# Mutating a minibinder against a hemerythrin-like protein

The starting design is a 66-residue minibinder that lays two helices across a largely helical face of its target, a hemerythrin-like domain-containing protein from Herbaspirillum.

Target sequence: MDSQDALTLLQGDHREAEELFEKFEDIKDKASAQEKFELAQKVCGALLIHMEIEEKIFYPQVRQRIGDDDLMNESVVEHAGAKDLIKQLGELKADDPMFDAKMKVLSEQIQHHVEEEESEMFPKVRKANLDLQVLGAELLKGKTQMQEEQGLAPVAS

Starting design: MSEAELEELKDRAELEALLSLFDFVAEMAENSSSPREFRIALRHLDRIIRMIERVLRRLRRRRRAQ

The two are predicted to dock like this:
């Protein structure tokens, strides 16, 4: 499998988010409010695109193949909670104690979500006889389009 | 502000964030369209409750130490 495999692409997004959350934890008590805000915007923006390509492209194509709607429905509920936290973060100042707390809770929700996907969903997808390279190309196309549009459709307003 | 007071403030902020998440998912459960969707939302609420319990235990331990 190469880097265009659908699961490899999604796992790469997971590792990126984990690295950004870890960096936020490392700097939150010593960085400026602006630095904290920019880092949070980066991880939240990446997460929104990641969740969107999963919901609009990945889940619809794999749902019928793995025969486990509950895994997809669980992921969507988890995404909804994460999206609400991201919205609230966009309404807070980065020096507000609630900002750090909501970043921590978001990080924990994403960690749980990632663990479930990679341990339960992805193994079933790999066995489902899907063309993961074709699906990976579709995910990459969607991700690229949404990254180009990210500044035009802000997370919070 | 003391180190203990700062940690309590952080724990209270975390608790408020978890309660907000709980309220959001509870509304999803309330608006569910099937018993299956309801059970899925309830499992997430149970997980959030366990996170809340951990924060409450930290707050209780700190208050006893004061």
């Amino acid at each position: 499998m190469d880097s265009q495999d659908a699961l490899t692409l999604l796992q790469g997004d997971h590792r990126e988010a984990e690295e950004l959350f870890e960096k936020f934890e490392d700097i939150k008590d010593k960085a400026s409010a602006q630095e904290k805000f920019e880092l949070a915007q980066k991880v939240c923006g990446a997460l929104l695109i990641h969740m969107e390509i999963e919901e609009k492209i990945f889940y619809p194509q794999v749902r019928q193949r793995i025969g486990d709607d509950d895994l997809m429905n669980e992921s969507v509920v988890e995404h909804a909670g994460a999206k609400d936290l991201i919205k609230q973060l966009g309404e807070l100042k980065a020096d507000d104690p609630m900002f750090d707390a909501k970043m921590k809770v978001l990080s924990e929700q994403i960690q749980h979500h990632v663990e479930e996907e990679e341990s339960e969903m992805f193994p079933k997808v790999r066995k489902a006889n899907l063309d993961l390279q074709v699906l990976g190309a579709e995910l990459l196309k969607g991700k690229t389009q949404m990254q180009e549009e990210q500044g035009l459709a802000p997370v919070a307003s | 502000m003391s180190e203990a007071e700062l940690e309590e403030l952080k724990d209270r902020a975390e608790l408020e964030a978890l309660l907000s998440l709980f309220d959001f998912v509870a509304e999803m459960a309330e608006n569910s369209s099937s018993p299956r969707e309801f059970r899925i939302a309830l499992r997430h609420l149970d997980r959030i409750i366990r996170m809340i319990e951990r924060v409450l235990r930290r707050l209780r331990r700190r208050r006893r130490a004061q």

On the binder's first helix, A17, L21, F24 and M28 cover a strip that includes target V105, G81, A80 and V77. On the second, R36 and R43 form salt bridges with target D70 and E74, while H44 rests on target V77 and E78. All structures and outcomes here are computed predictions, with no affinity measurements behind them.

## Candidate 1

Binder F24 lies against target A80, G81 and D84. Is F to N at position 24 favourable or unfavourable for binding?

Strongly unfavourable, the prediction says. N24 hydrogen-bonds to D84 but leaves A80 and G81. The new bond probably cannot replace a broad ring covering these small residues.

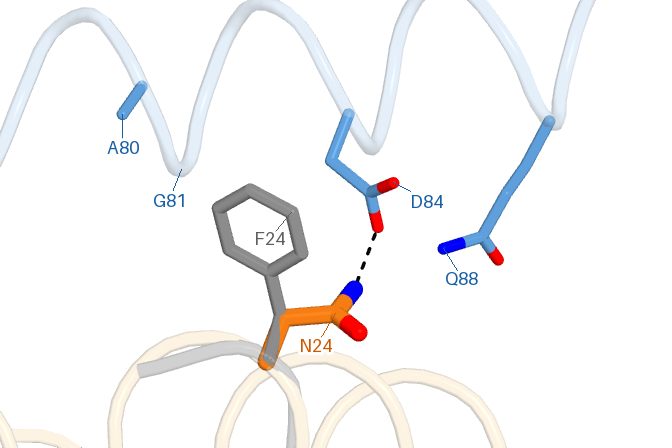
F to N at position 24, with the old side chain gray, the new one orange, and target A80, G81, D84 and Q88 blue. Only one of the repeated predictions is pictured each time, with dashes for its possible hydrogen bonds; the description keeps to bonds found in a majority of the models.

## Candidate 2

Binder E14 forms a salt bridge with target K104 but sits near the like-charged E108. Would a variant with E to Q at position 14 bind less well than the running best?

Yes, it is predicted to bind less well. Q14 hydrogen-bonds to E108, and binder R47 trades its bond to target Q109 for salt bridges with E78 and E116. Losing the K104 pairing may outweigh these gains.

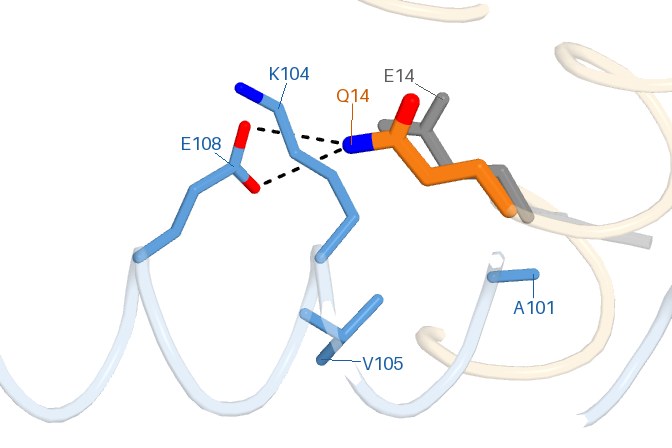
E to Q at position 14, beside target K104 and E108.

## Candidate 3

Binder R43 pairs with target E74, R47 hydrogen-bonds to target Q109 and H112, and R58 lies near target K104. Assume R to L at positions 43 and 47 and R to W at position 58. Is binding predicted to drop?

Yes, it is predicted to drop. L47 still meets H112, but L43 and W58 only graze the target. The lost polar bonds may be responsible, despite new ones elsewhere, though no single mutation can be blamed.

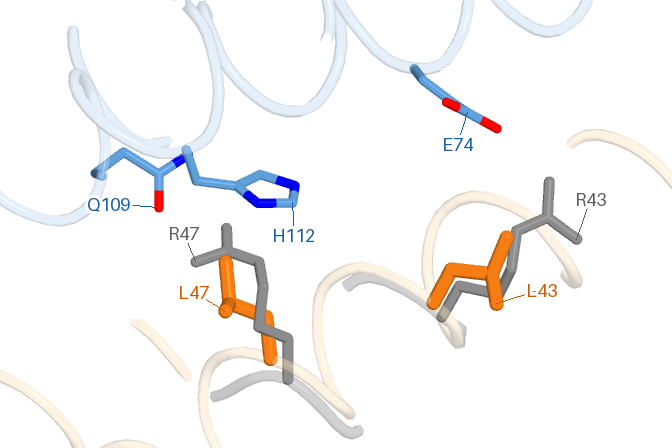
R to L at positions 43 and 47, with target E74, Q109 and H112.

## Candidate 4

Binder A17 nestles against target A101, K102 and V105. In what direction, if any, would A to Y at position 17 move binding?

Downward, as modelled. The binder shifts, Y17 reaches target G81, L85 and Q109, and the salt bridges to target D29 and K104 break. Tyrosine seems too large for alanine's place.

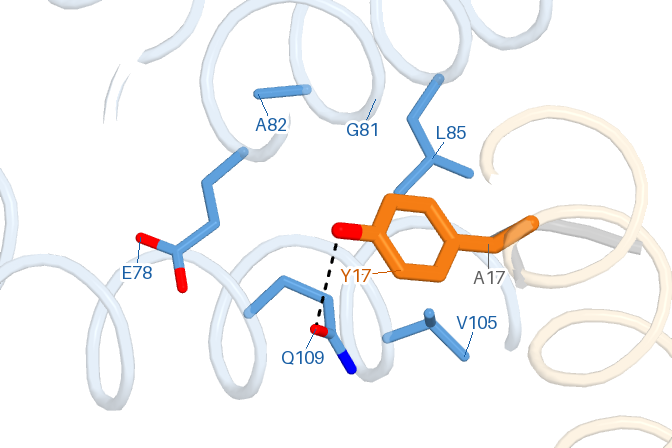
A to Y at position 17 near target G81, L85, V105 and Q109, with the old binder overlaid on the new pose.

## Candidate 5

Binder H44 touches target V77 and E78. Does H to W at position 44 make the binder stickier?

No, it is predicted to be far less sticky. W44 adds contact with target G81 and a hydrogen bond to Q109, but binder A17, L21 and M51 each lose packing. The bulkier ring may prop the surfaces apart.

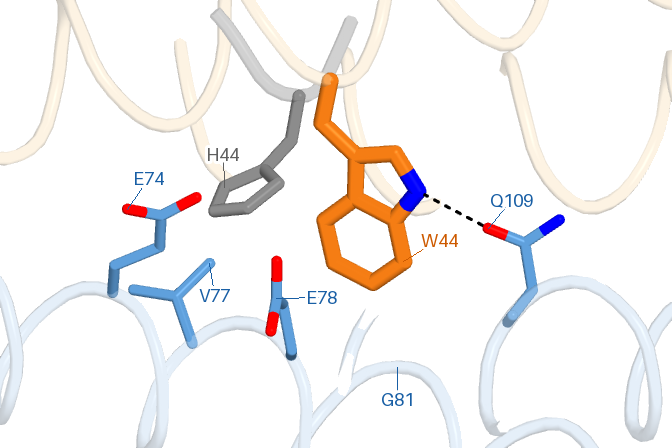
H to W at position 44, among target V77, E78, G81 and Q109.

## Candidate 6

Binder E16 touches target M98, S20 hydrogen-bonds to target Q88, and H44 meets target V77 and E78. Together, are E to Q at position 16, S to D at position 20 and H to E at position 44 favourable or unfavourable?

Very unfavourable for predicted binding. The binder moves, bringing Q16 and D20 to the target's N-terminus and leaving E44 without a steady partner. Acids facing an acidic surface are a plausible cause, but the effects cannot be separated here.

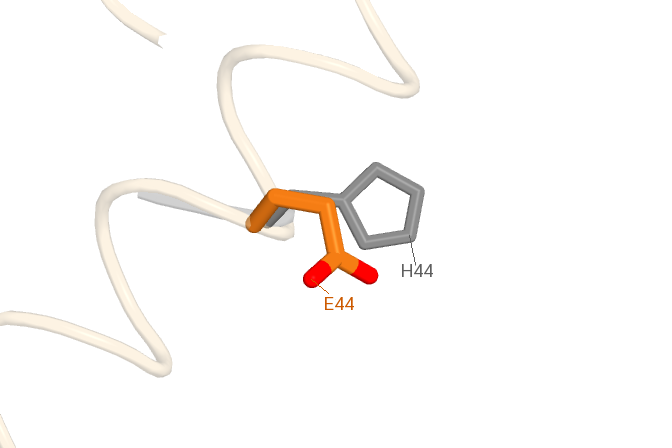
H to E at position 44, with the old binder overlaid on the new pose.

## Candidate 7

Binder L9 has no lasting target contact, E16 meets target M98, and H44 meets target V77 and E78. With L to Y at position 9, E to M at position 16 and H to K at position 44, would the design bind less well?

Yes, it is expected to bind much less well. No reliable bound arrangement emerges, so contacts cannot show which mutation matters.

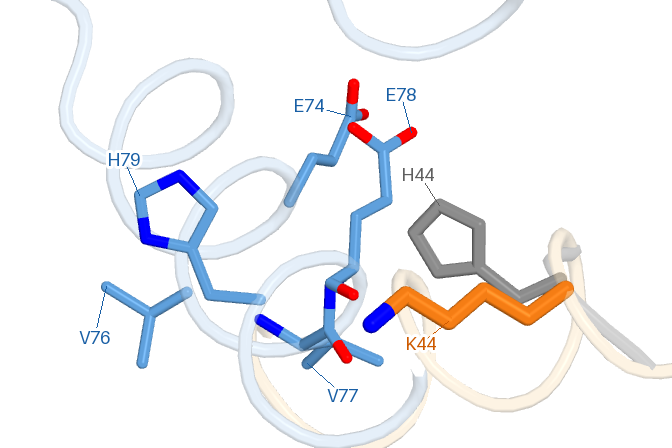
H to K at position 44, overlaid on the earlier pose near target E74, V77 and E78.

## Candidate 8

Binder A13 only brushes target P97, M98 and A101. Assume A to H at position 13. Is binding predicted to drop?

No, it is predicted to rise. H13 settles against P97 and M98, probably bridging a gap that alanine leaves open. This design becomes the running best.

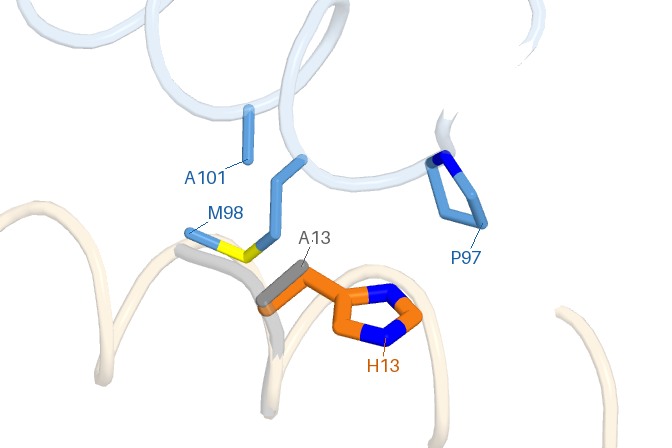
A to H at position 13, facing target P97, M98 and A101.

## Candidate 9

In the running best, binder H44 rests on target V77. Which way, if any, would H to E at position 44 move binding?

Sharply downward, by prediction. The binder has no dependable placement, so its contacts are unknown. Repulsion from nearby target E74 and E78 is a reasonable inference.

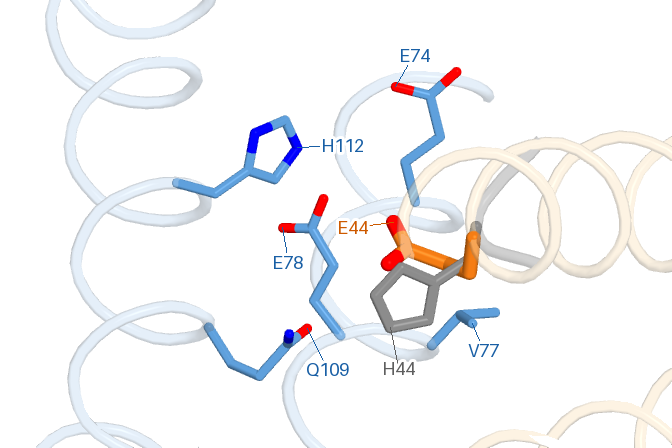
H to E at position 44, overlaid on the earlier pose near target E74, V77 and E78.

## Candidate 10

Binder H13 leans on target P97 and M98. Does H to I at position 13 make the binder stickier?

No, it is computed to be much less sticky. Its position on the target becomes uncertain, leaving no contacts to interpret. Perhaps branched isoleucine cannot fit where a flat ring or a small alanine can.

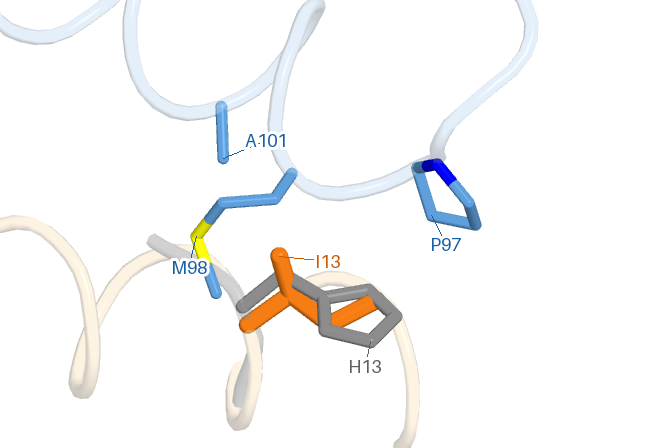
H to I at position 13, with target P97, M98 and A101.

## Candidate 11

Binder F24 covers target A80, G81 and D84. Is F to M at position 24 favourable or unfavourable?

Highly unfavourable for modelled binding. M24 touches the same residues, and only binder L21's contact with target L85 disappears, so contacts explain little. A flexible chain may cover this patch less snugly than a rigid ring.

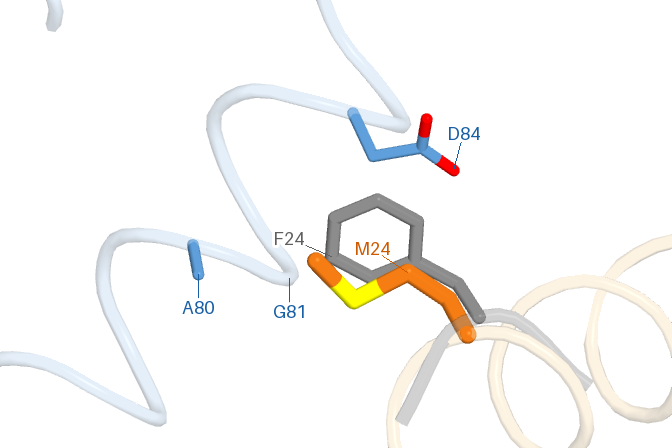
F to M at position 24, over target A80, G81 and D84.

## Candidate 12

Binder S2 has no steady partner, I40 touches target N73, E74 and V77, and M51 touches target E108. With S to T at position 2, I to T at position 40 and M to S at position 51, would the design bind less well?

No, it is predicted to bind about as well. T2 stays free, T40 keeps the same neighbours, and S51 just skims target Q109. These positions appear tolerant, but the mutations are not carried forward.

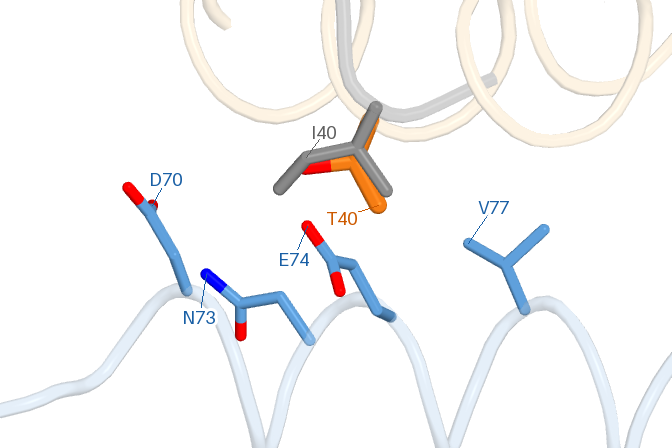
I to T at position 40, beside target N73, E74 and V77.

## Candidate 13

Binder F24 still sits on target A80, G81 and D84. Assume H replaces it, giving F to H at position 24. Is binding predicted to drop?

Yes, it is predicted to drop steeply. H24 retains only D84. A ring alone seems insufficient, and phenylalanine's size and nonpolar face probably matter too.

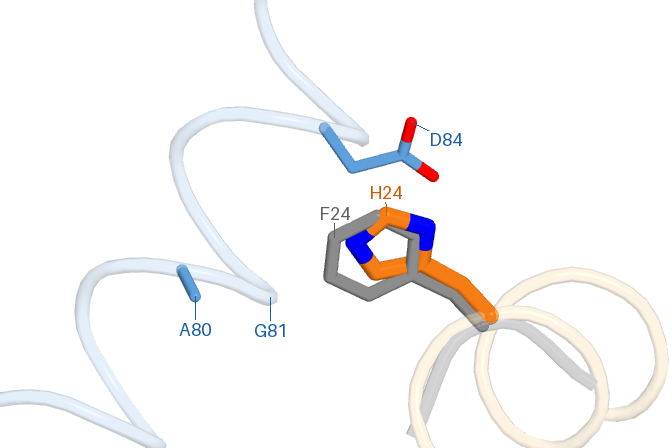
F to H at position 24, with target A80, G81 and D84.

## Candidate 14

Binder R47 hydrogen-bonds to target Q109 and H112 and lies against the latter. In what direction, if any, would R to H at position 47 move binding?

Upward, in the prediction, making this the running best. H47 keeps both interactions with H112 but loses the Q109 bond, and binder L21 and M51 shed some packing. The contacts do not explain the gain, though a shorter side chain may be easier to hold in place.

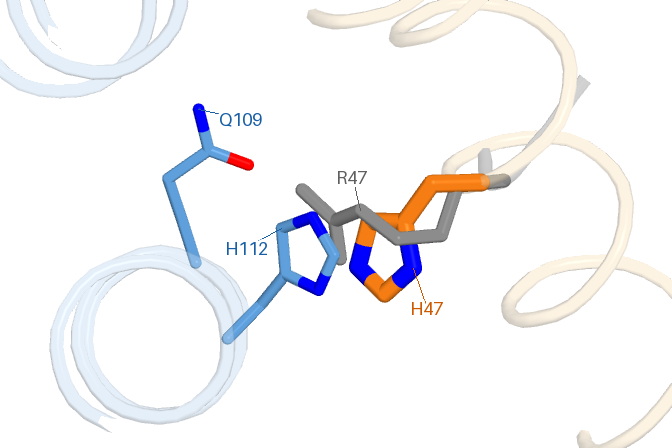
R to H at position 47, next to target Q109 and H112.

## Candidate 15

Binder F38, A41 and L42 make no consistent target contact. Do F to Y at position 38, A to L at position 41 and L to V at position 42 make the binder stickier?

Yes, it is predicted to be stickier, and all three join the running best. Only L41 reaches the target, at V77, which binder M28 releases. Binder H47 takes over a hydrogen bond to target Q109 from H44, while L21 and M51 regain their packing. The fit may be closer, but credit belongs to the set.

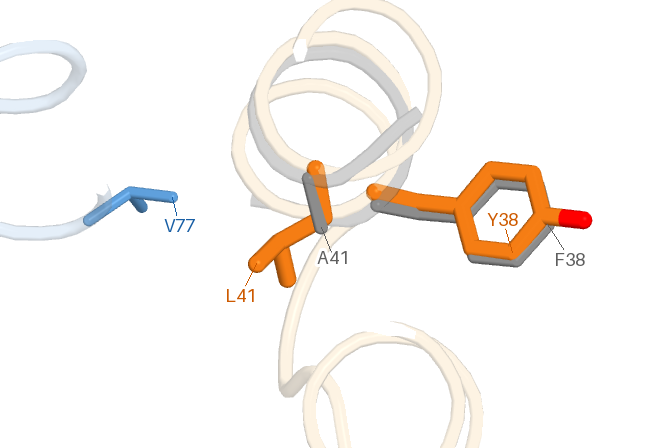
A to L at position 41 and F to Y at position 38, with target V77.

## Candidate 16

Binder H44 contacts target V77 and E78. Is H to N at position 44 favourable or unfavourable?

Neither; predicted binding looks unchanged. N44 keeps V77 and loses E78, suggesting that a compact, neutral polar residue suffices. The running best retains H44.

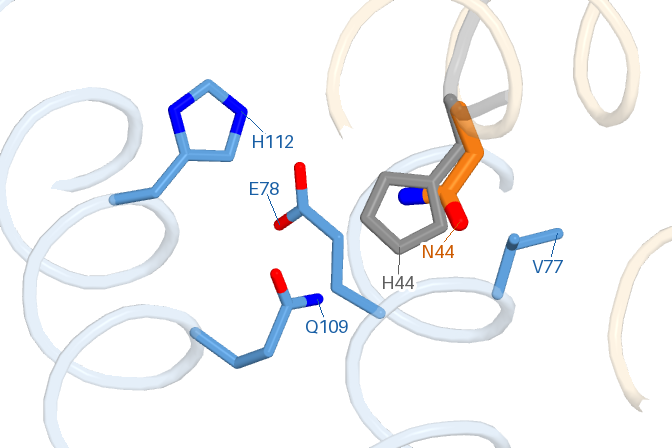
H to N at position 44, near target V77, E78, Q109 and H112.

## Candidate 17

Binder A17 tucks against target A101, K102 and V105. Would a variant with A to W at position 17 bind less well than the running best?

Yes, far less well, as computed. No trustworthy pose is found. As with tyrosine, the likely problem is lack of room.

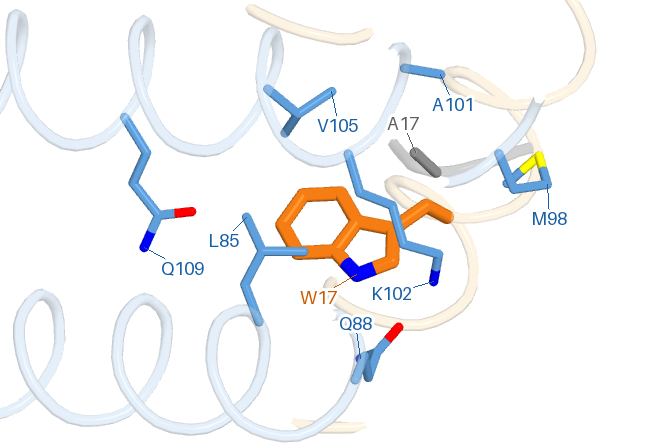
A to W at position 17, among target A101, K102 and V105.

## What this target wants

The overall best is candidate 15, carrying H13, Y38, L41, V42 and H47. It is predicted to bind far better than the starting design, with a confidently modelled interface.

Final design: MSEAELEELKDRHELEALLSLFDFVAEMAENSSSPREYRILVRHLDHIIRMIERVLRRLRRRRRAQ

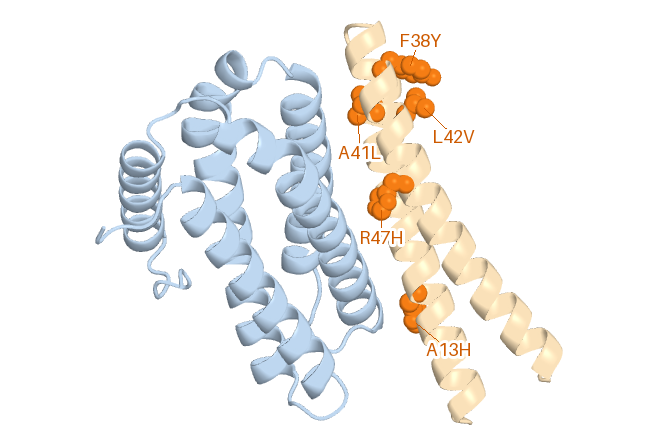
The final complex, with the target pale blue, the binder pale orange and the mutated side chains as orange spheres.

On the binder's first helix, the predictions favour a small alanine at position 17 and phenylalanine at position 24, over target A80, G81 and D84. They also favour histidine at position 13, against target P97 and M98, and glutamate at position 14, paired with target K104.

On the second helix, they favour a compact polar histidine or asparagine at position 44 and histidine at position 47, beside target H112. Leucine at position 41, meeting target V77, is favoured as a set with binder Y38 and V42. Binder positions 2, 40 and 51 look more forgiving.

The predictions argue against bulky rings at binder position 17, tryptophan or negative charge at 44, isoleucine at 13, and polar or flexible replacements at 24. They also discourage making the arginines at 43, 47 and 58 hydrophobic all at once.